# Mutating a minibinder against a Bosea lactonase

The target is a seven-bladed beta-propeller lactonase from Bosea sp. CRIB-10, or possibly one domain of it: MTMRAPALKAREGAGCRHIAFHPSKPLAYLANELDSTITTYAWDSEKGVLTPLQIVPAAPQDFTGDNTAAGIATSSDGRFLYVSNRGHDSIAISAIGAENGLLKSDSWTSTQGKQPRFFALSPTGDHLYAANENSDTIVDLAIDRISGRLTPTAQIIRTGSPTCIVFRHA

The starting minibinder is: RRPRYRLYVRPFEDGGETWYRVALVLEGDEATLYIFFAPTKDPERHRREFIEQGLIDEDEEPLDDEEVFALQ

The two are predicted to dock like this:
């Protein structure tokens, strides 16, 4: 019988952290805030050692404004990686290679606000909730389970000072 | 439009003044979503805004479970 992980696992999918671990491969993905890149690492969990494998841009290559990568999370099935961009004001969507775990940029979806500092994915993998720090909104984006792409829903929460988005498993 | 969230409001004392922790809570089949906001002295403002947006039901009492607060 596997011991139940406490509330710590509920926070791993929240996108409030700058690092995400692949759910099944010995890989980690880091959002480099200041240079707006995503680094893929091979991860030796016994030694705590990260070895860089790949660096990709977080924002679209044709975007010329200031950008800071922020939240990062993998889908629970390990097929997609999501990174929030403060400046471009989007969620970057990357496909995760099924065998090698490397990233291939797919698309960017507007968070319909400014400075999406953090986000969380629903445990079922069908929604992403992004918090726009400078426009005081939380927006609900539906996730296509096959493509991993995001579509805005009509659900927007408008009030100031959101501080965290957390899922707790039942 | 059908309300989907429950309001969470819990008082606490800081510096001899009463403040309130506020959250929106959405229960799902496998997990519960919590959206936390900064402490406020006016939780009724949040409540009114959420009612106006159709997010919560004005007839439901707010949740105040101490366990929810600890998730922050």
């Amino acid at each position: 019988m596997t011991m139940r992980a406490p509330a710590l696992k509920a926070r791993e999918g929240a996108g409030c952290r700058h690092i995400a671990f692949h759910p099944s491969k010995p890989l980690a993905y880091l959002a480099n805030e200041l240079d707006s890149t995503i680094t893929t690492y091979a991860w030796d969990s016994e030694k705590g050692v990260l070895t860089p494998l790949q660096i990709v841009p977080a924002a679209p290559q044709d975007f010329t404004g200031d950008n800071t990568a922020a939240g990062i999370a993998t889908s629970s099935d390990g097929r997609f990686l999501y990174v929030s961009n403060r400046g471009h004001d989007s969620i970057a969507i990357s496909a995760i290679g099924a065998e090698n775990g490397l990233l291939k940029s797919d698309s960017w979806t507007s968070t319909q606000g400014k400075q999406p500092r953090f986000f969380a994915l629903s445990p079922t993998g069908d929604h992403l909730y992004a918090a726009n720090e400078n426009s005081d909104t939380i927006v609900d984006l539906a996730i296509d389970r096959i493509s991993g792409r995001l579509t805005p829903t009509a659900q927007i929460i408008r009030t100031g000072s959101p501080t965290c988005i957390v899922f707790r498993h039942a | 439009r059908r309300p989907r969230y429950r309001l969470y409001v819990r008082p606490f004392e800081d510096g001899g003044e009463t403040w309130y922790r506020v959250a929106l809570v959405l229960e799902g089949d496998e997990a519960t979503l919590y959206i936390f906001f900064a402490p406020t002295k006016d939780p009724e403002r949040h409540r009114r805004e959420f009612i106006e947006q159709g997010l919560i039901d004005e007839d439901e009492e707010p949740l105040d479970d101490e366990e929810v607060f600890a998730l922050q």

All structures and binding effects described here are inferred by computation, not observed.

1. The first design combines p.Glu49Ala, in the binder's first helix, with p.Leu55Phe, in a loop. The starting binder has no reliable placement on the target, so neither old residue has known partners. The predicted effect on binding is neutral. The placement remains uncertain, and the parent sequence stays.

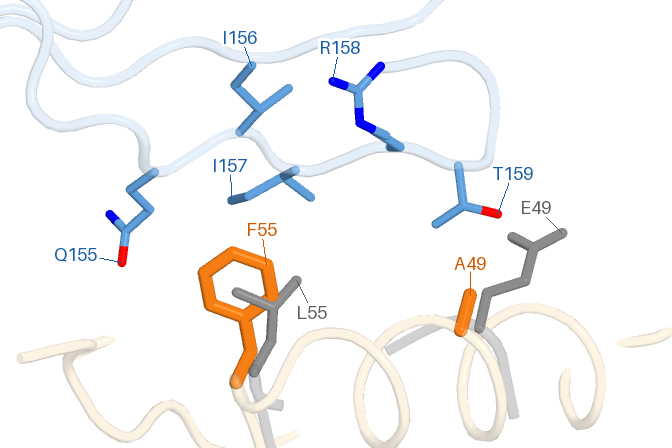
The p.Glu49Ala and p.Leu55Phe sites with target Gln155 to Thr159, showing old side chains in gray, new ones in orange and target residues in blue. Dashes in these pictures mark polar contacts in a single prediction; a bond that most other predictions lack is treated as absent in the text.

2. Next comes p.Phe36Pro, at a residue in the binder's third strand with no assignable contacts. With it in place, predicted binding falls. There is still no dependable pose to interpret, though proline lacks an amide hydrogen and generally suits strands poorly.

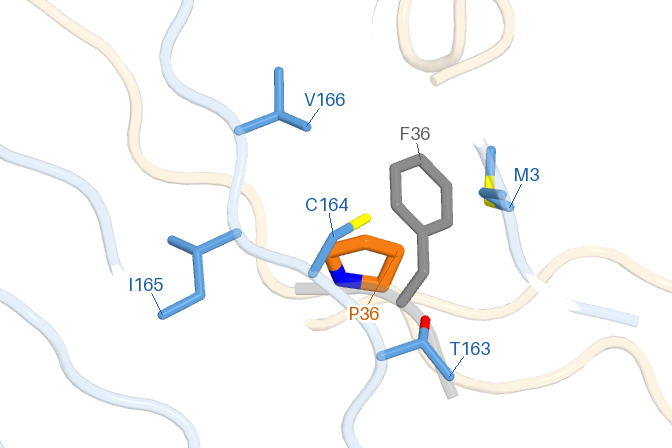
The p.Phe36Pro site with target Thr163 to Val166.

3. This design pairs p.Tyr5Thr, in a loop, with p.Gln53Asp, in the first helix, again without known partners. Bearing both, the binder is expected to bind less strongly. Both side chains get shorter, but with no settled pose, contacts cannot explain the loss.

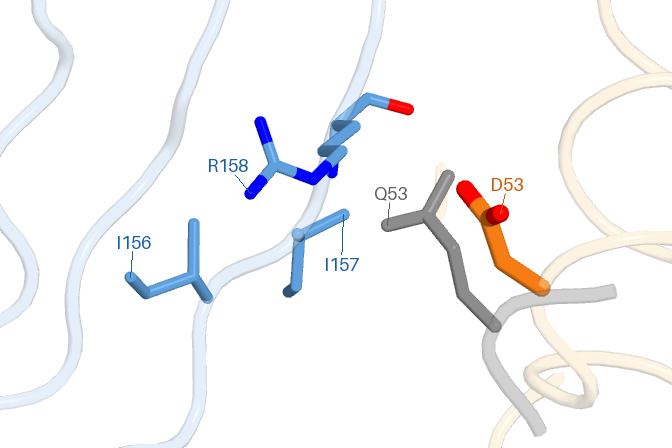
The p.Gln53Asp site with target Ile156, Ile157 and Arg158.

4. The mutation p.Phe37Leu replaces a third-strand aromatic whose contacts are likewise undefined. Its predicted effect on binding is strongly positive. The binder now docks confidently, with Leu37 against the target's Thr159 and Pro162. Leucine probably fits a space that a rigid ring cannot. This becomes the parent sequence.

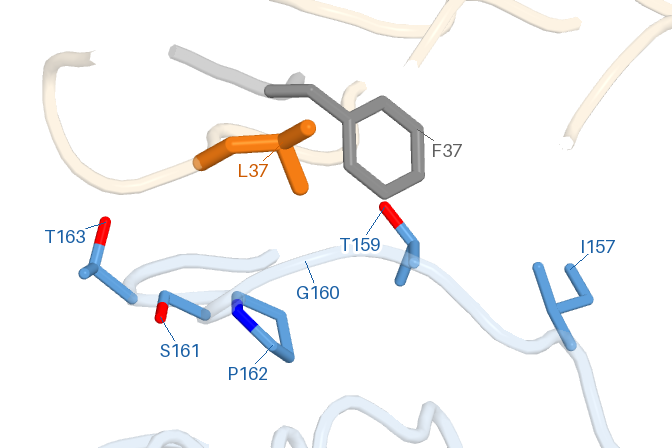
The p.Phe37Leu site with target Thr159 to Thr163.

5. Now p.Leu37Gly removes the side chain resting on target Thr159 and Pro162. With glycine in place, modelled binding falls sharply. The defined pose is lost, which suggests that this spot needs filling and that removing bulk is not enough.

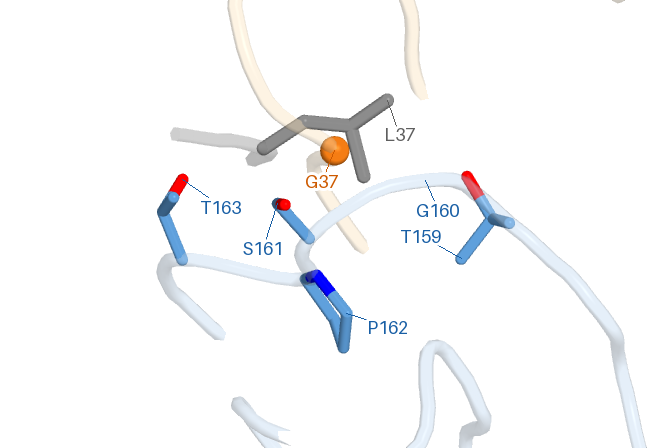
The p.Leu37Gly site with target Thr159 to Thr163.

6. With p.Leu37Glu, a carboxylate replaces the same leucine beside target Thr159 and Pro162. The binder is predicted to bind far less strongly. Glu37 hydrogen-bonds to the backbone of target Ser161, and binder His46 loses target Gly160. Binder Tyr5 picks up target Gln155 and Ile157, and binder Glu30 reaches target Thr124. These gains apparently cannot repay the loss of nonpolar packing at position 37.

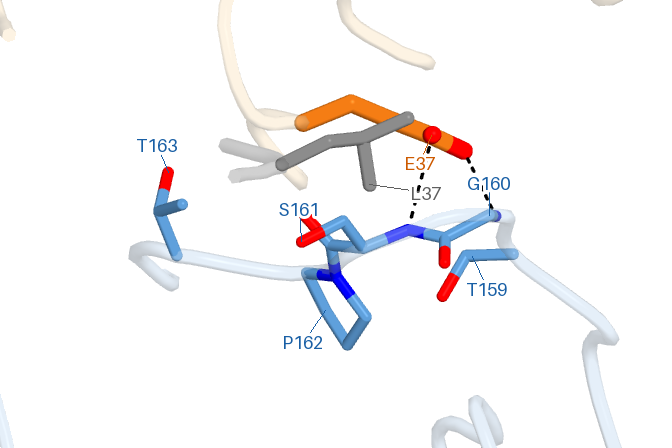
The p.Leu37Glu site with target Thr159, Ser161 and Pro162.

7. Here p.Thr32Leu accompanies p.Leu71Phe. Binder Thr32, in the third strand, pairs its backbone with target Arg168, while Leu71, near the binder's C-terminus, leans on that arginine. The computed effect on binding is strongly negative. Leu32 and Phe71 keep those same contacts, so the interface offers no explanation, and neither mutation can be singled out.

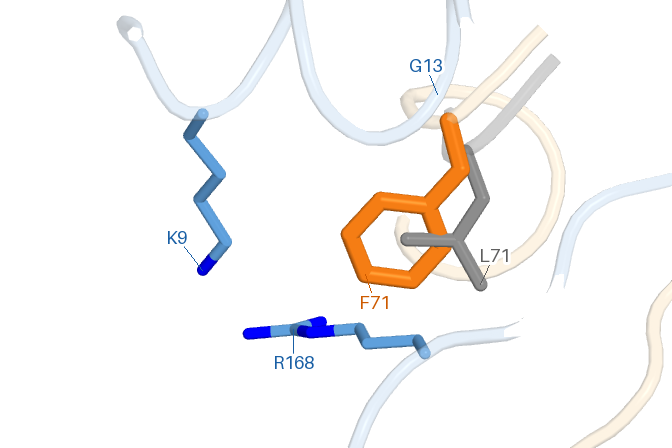
The p.Leu71Phe site with target Lys9, Gly13 and Arg168.

8. This design makes p.Leu37Tyr and p.Leu55Tyr. Binder Leu37 sits against target Thr159 and Pro162, whereas Leu55 only grazes target Ile157. With both tyrosines in place, predicted binding drops steeply, and the docking becomes uncertain. A ring at 37 is the likelier cause, given how phenylalanine fares there, but Tyr55 may contribute.

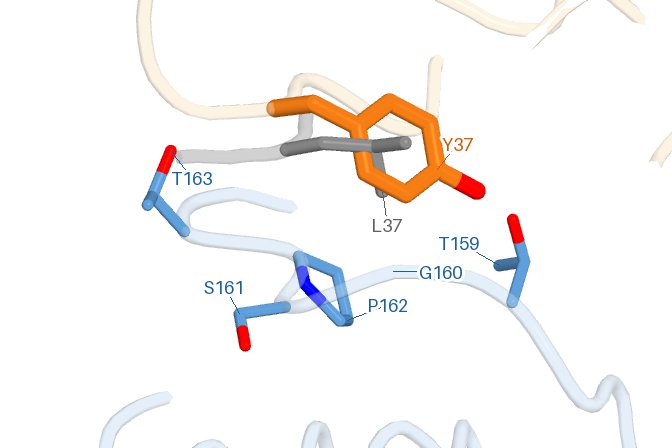
The p.Leu37Tyr site with target Thr159 to Thr163.

9. The mutations p.Glu30Val and p.Ala31Gln sit where the third strand begins. Binder Glu30 makes a main-chain hydrogen bond with target Ala170, and Ala31 touches target Pro123. Bearing the pair, the binder is expected to bind much less strongly. No reliable pose survives. Glutamine may crowd the alanine's space, or valine may disturb the preceding loop.

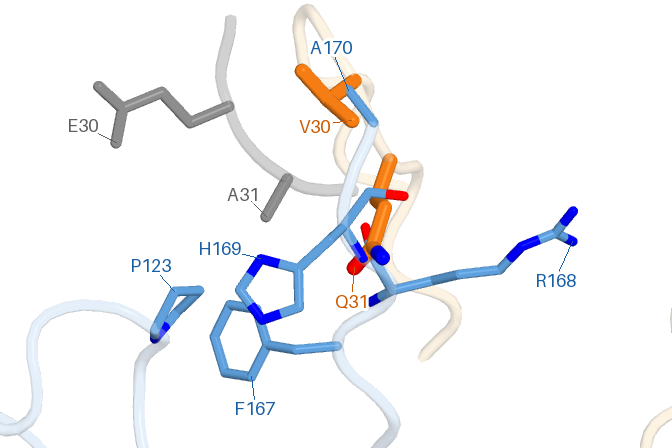
The p.Glu30Val and p.Ala31Gln variant laid onto the parent's pose, with target Pro123 and Phe167 to Ala170.

10. Next, p.Ala31Leu and p.Ala38Val enlarge the binder alanines that touch target Pro123 and pair with the backbone of target Ser161, respectively. The predicted effect on binding is strongly negative, and the binder loses its defined placement. Crowding at 31 would fit both this design and the previous one, although neither isolates that position.

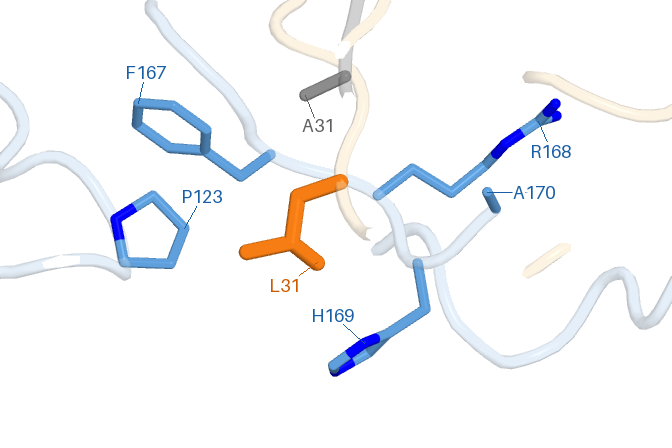
The p.Ala31Leu site with target Pro123 and Phe167 to Ala170.

11. The mutation p.Leu33Pro changes a third-strand residue that lies against target Phe167. With proline in place, computed binding falls sharply. The model no longer finds a convincing pose. Proline gives up leucine's hydrophobic reach and probably distorts the strand that pairs with the target.

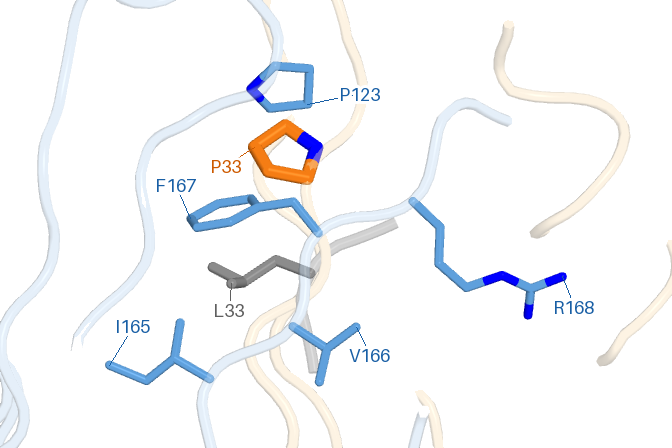
The p.Leu33Pro site with target Pro123 and Ile165 to Arg168.

12. This design combines p.Ile35Val and p.Leu37Asp. Binder Ile35 contacts target Ile138, and Leu37 covers target Thr159 and Pro162. The doubly substituted binder is predicted to bind far less strongly, and its position is unresolved. An acid at 37 could be enough, judging by glutamate, though the shorter Val35 may also loosen the packing.

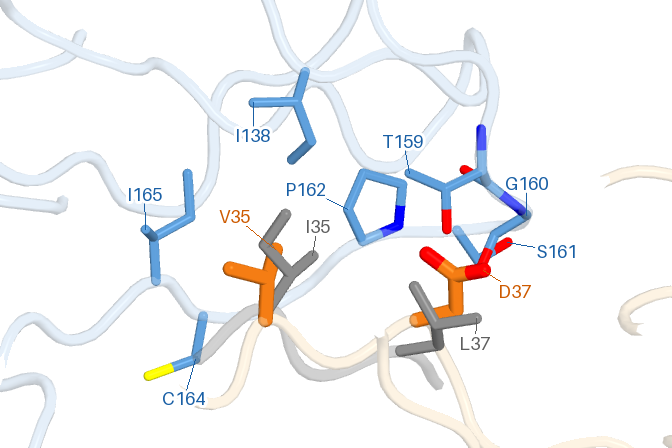
The p.Ile35Val and p.Leu37Asp variant laid onto the parent's pose, with target Ile138, Thr159, Pro162 and Ile165.

13. Just past the third strand, p.Ala38Lys replaces the alanine whose backbone bonds to target Ser161. The modelled effect on binding is positive. Lys38 keeps that bond, lies along Ser161 and forms a salt bridge with target Glu133. Its length and charge both plausibly help, and the design becomes the parent sequence.

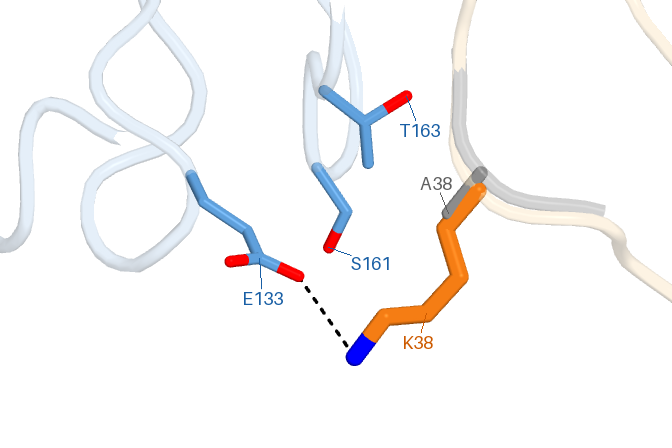
The p.Ala38Lys site with target Glu133, Ser161 and Thr163.

14. The mutations p.Asp42Asn and p.Leu63Ile alter binder loop residues that have no persistent contact with the target. With them in place, predicted binding rises. Neither new residue engages the target steadily, but binder Leu33 and Ile35 both gain target Ile165, while binder Phe36 loses target Val166. The benefit seems indirect, perhaps a reseating of the strand. Both mutations are carried forward.

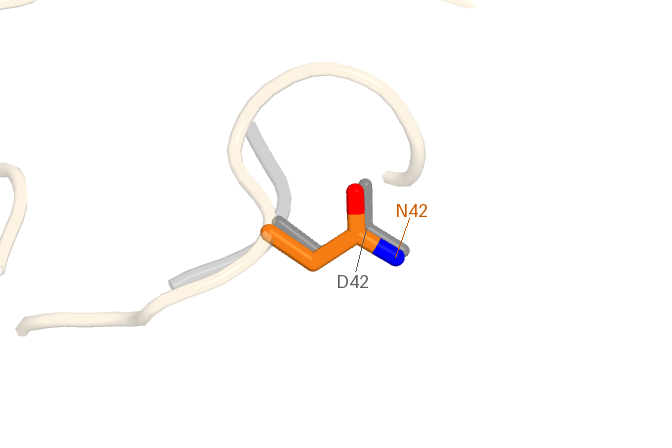
The p.Asp42Asn site, with no target residue close enough to be drawn.

15. At the binder's C-terminus come p.Leu71Asp and p.Gln72Leu. In the current parent sequence, Leu71 shares a backbone hydrogen bond with target Gly15, which Gln72 brushes. Bearing both, the binder is expected to bind more strongly. Asp71 rests on target Gly13 and hydrogen-bonds to its backbone, despite the like charge of target Glu12 nearby. Leu72 skims target Arg11 and Ala14, and binder Ala31 shifts from target Pro123 to Phe167. The tail may simply sit better, but the credit cannot be divided. Both mutations are kept.

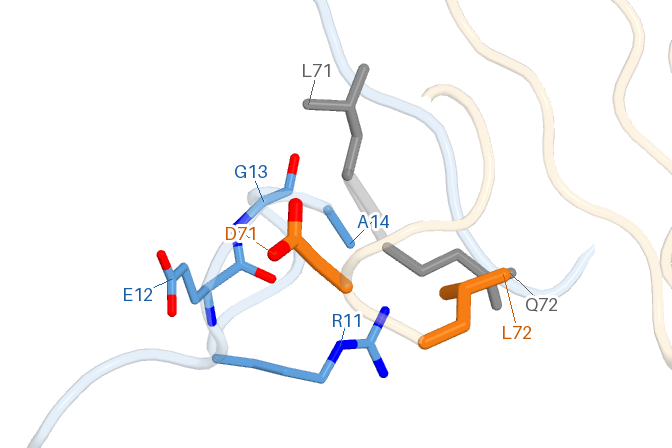
The p.Leu71Asp and p.Gln72Leu sites with target Arg11 to Ala14, the old binder laid onto the new pose.

16. The mutation p.Glu30Asp shortens a loop residue that now only glances off target Pro123, His169 and Ala170. Its predicted effect on binding is neutral. Asp30 gains a backbone hydrogen bond to target His169, probably too peripheral to matter, and the parent sequence stays.

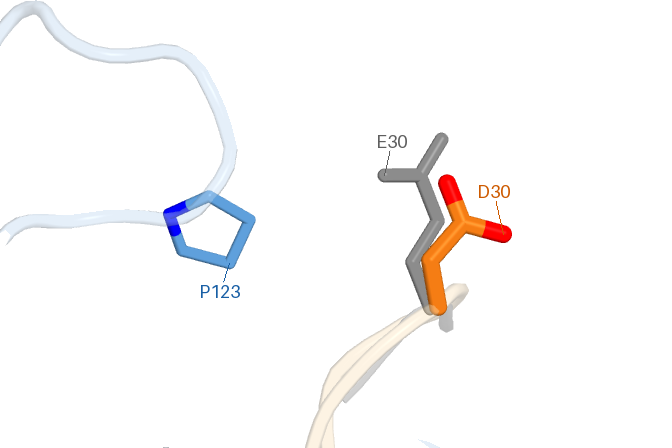
The p.Glu30Asp site with target Pro123.

17. Here p.Tyr34Phe removes a hydroxyl and p.Phe50Tyr adds one. Binder Tyr34 pairs its backbone with target Val166 and lies over Val166 and Arg168, while Phe50, in the first helix, touches target Thr159. With both mutations in place, computed binding stays level. All these contacts persist, and Tyr50 adds a hydrogen bond to Thr159. The rings seem to matter more than the hydroxyls, unless the two effects cancel. Neither is kept.

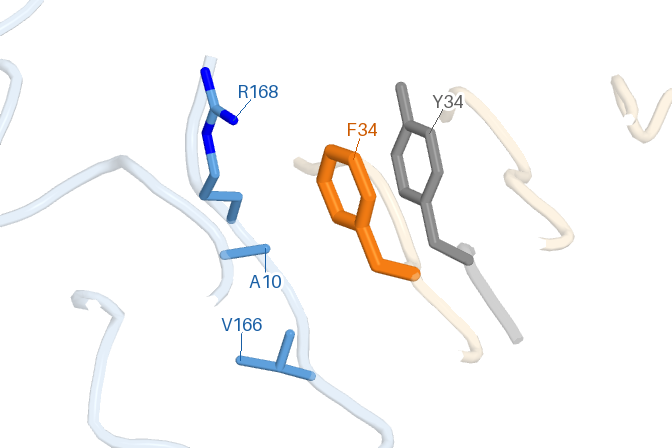
The p.Tyr34Phe site with target Ala10, Val166 and Arg168.

18. The mutation p.Asp71Arg reverses the charge of the residue that bonds to target Gly13, near Glu12. The binder is predicted to bind with about the same strength. Arg71 lies against target Arg168, exchanging one like-charged neighbour for another, and binder Ala31 loses target His169. The tail apparently accommodates either charge, so the aspartate's hydrogen bond looks dispensable. The parent sequence stays.

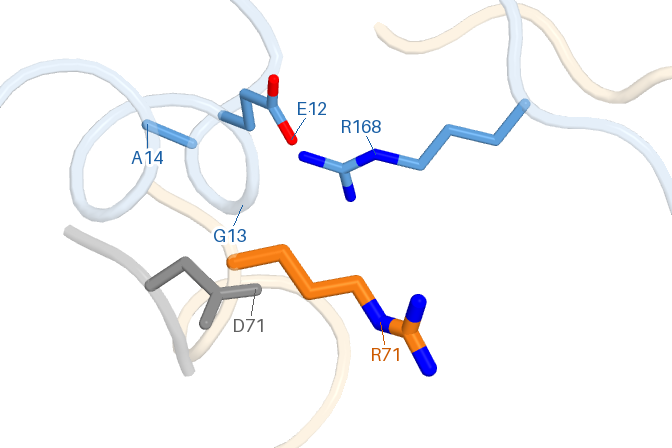
The p.Asp71Arg site with target Glu12, Gly13 and Arg168.

The best design overall is design 15, which carries p.Phe37Leu, p.Ala38Lys, p.Asp42Asn, p.Leu63Ile, p.Leu71Asp and p.Gln72Leu. It has a confidently modelled interface and is predicted to bind far better than the starting binder.

Its sequence is: RRPRYRLYVRPFEDGGETWYRVALVLEGDEATLYIFLKPTKNPERHRREFIEQGLIDEDEEPIDDEEVFADL

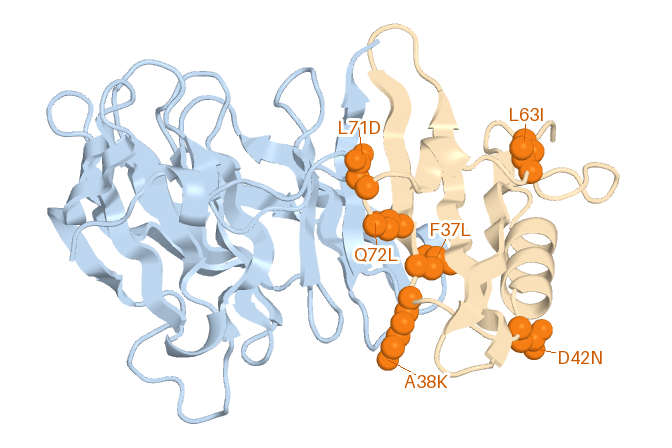
The final complex, with the target pale blue, the binder pale orange and side chains that differ from the start as orange spheres.

The predictions favor a binder that lays a strand alongside the target's C-terminal strand. Binder Thr32, Tyr34 and Phe36 pair their backbones with target Arg168, Val166, and Cys164 and Thr163, respectively, and Lys38 continues the pairing at Ser161. Between them, the hydrophobic Leu33 and Ile35 cover target Phe167, Ile165 and Ile138. Binder Tyr5, His46, Phe50 and Gln53 flank this strand along target Ile157 to Gly160.

The clearest preference is at binder position 37, for a medium-sized aliphatic side chain, leucine, against target Thr159 and Pro162. Lysine is favored at 38, although its salt bridge to target Glu133 does not persist in the final model. Position 31 probably needs to stay small, and either aromatic tried appears acceptable at 34 and 50. Position 30 takes either acid, and 71 takes either charge. The predictions argue against rings, acids or glycine at 37, and against proline within the pairing strand.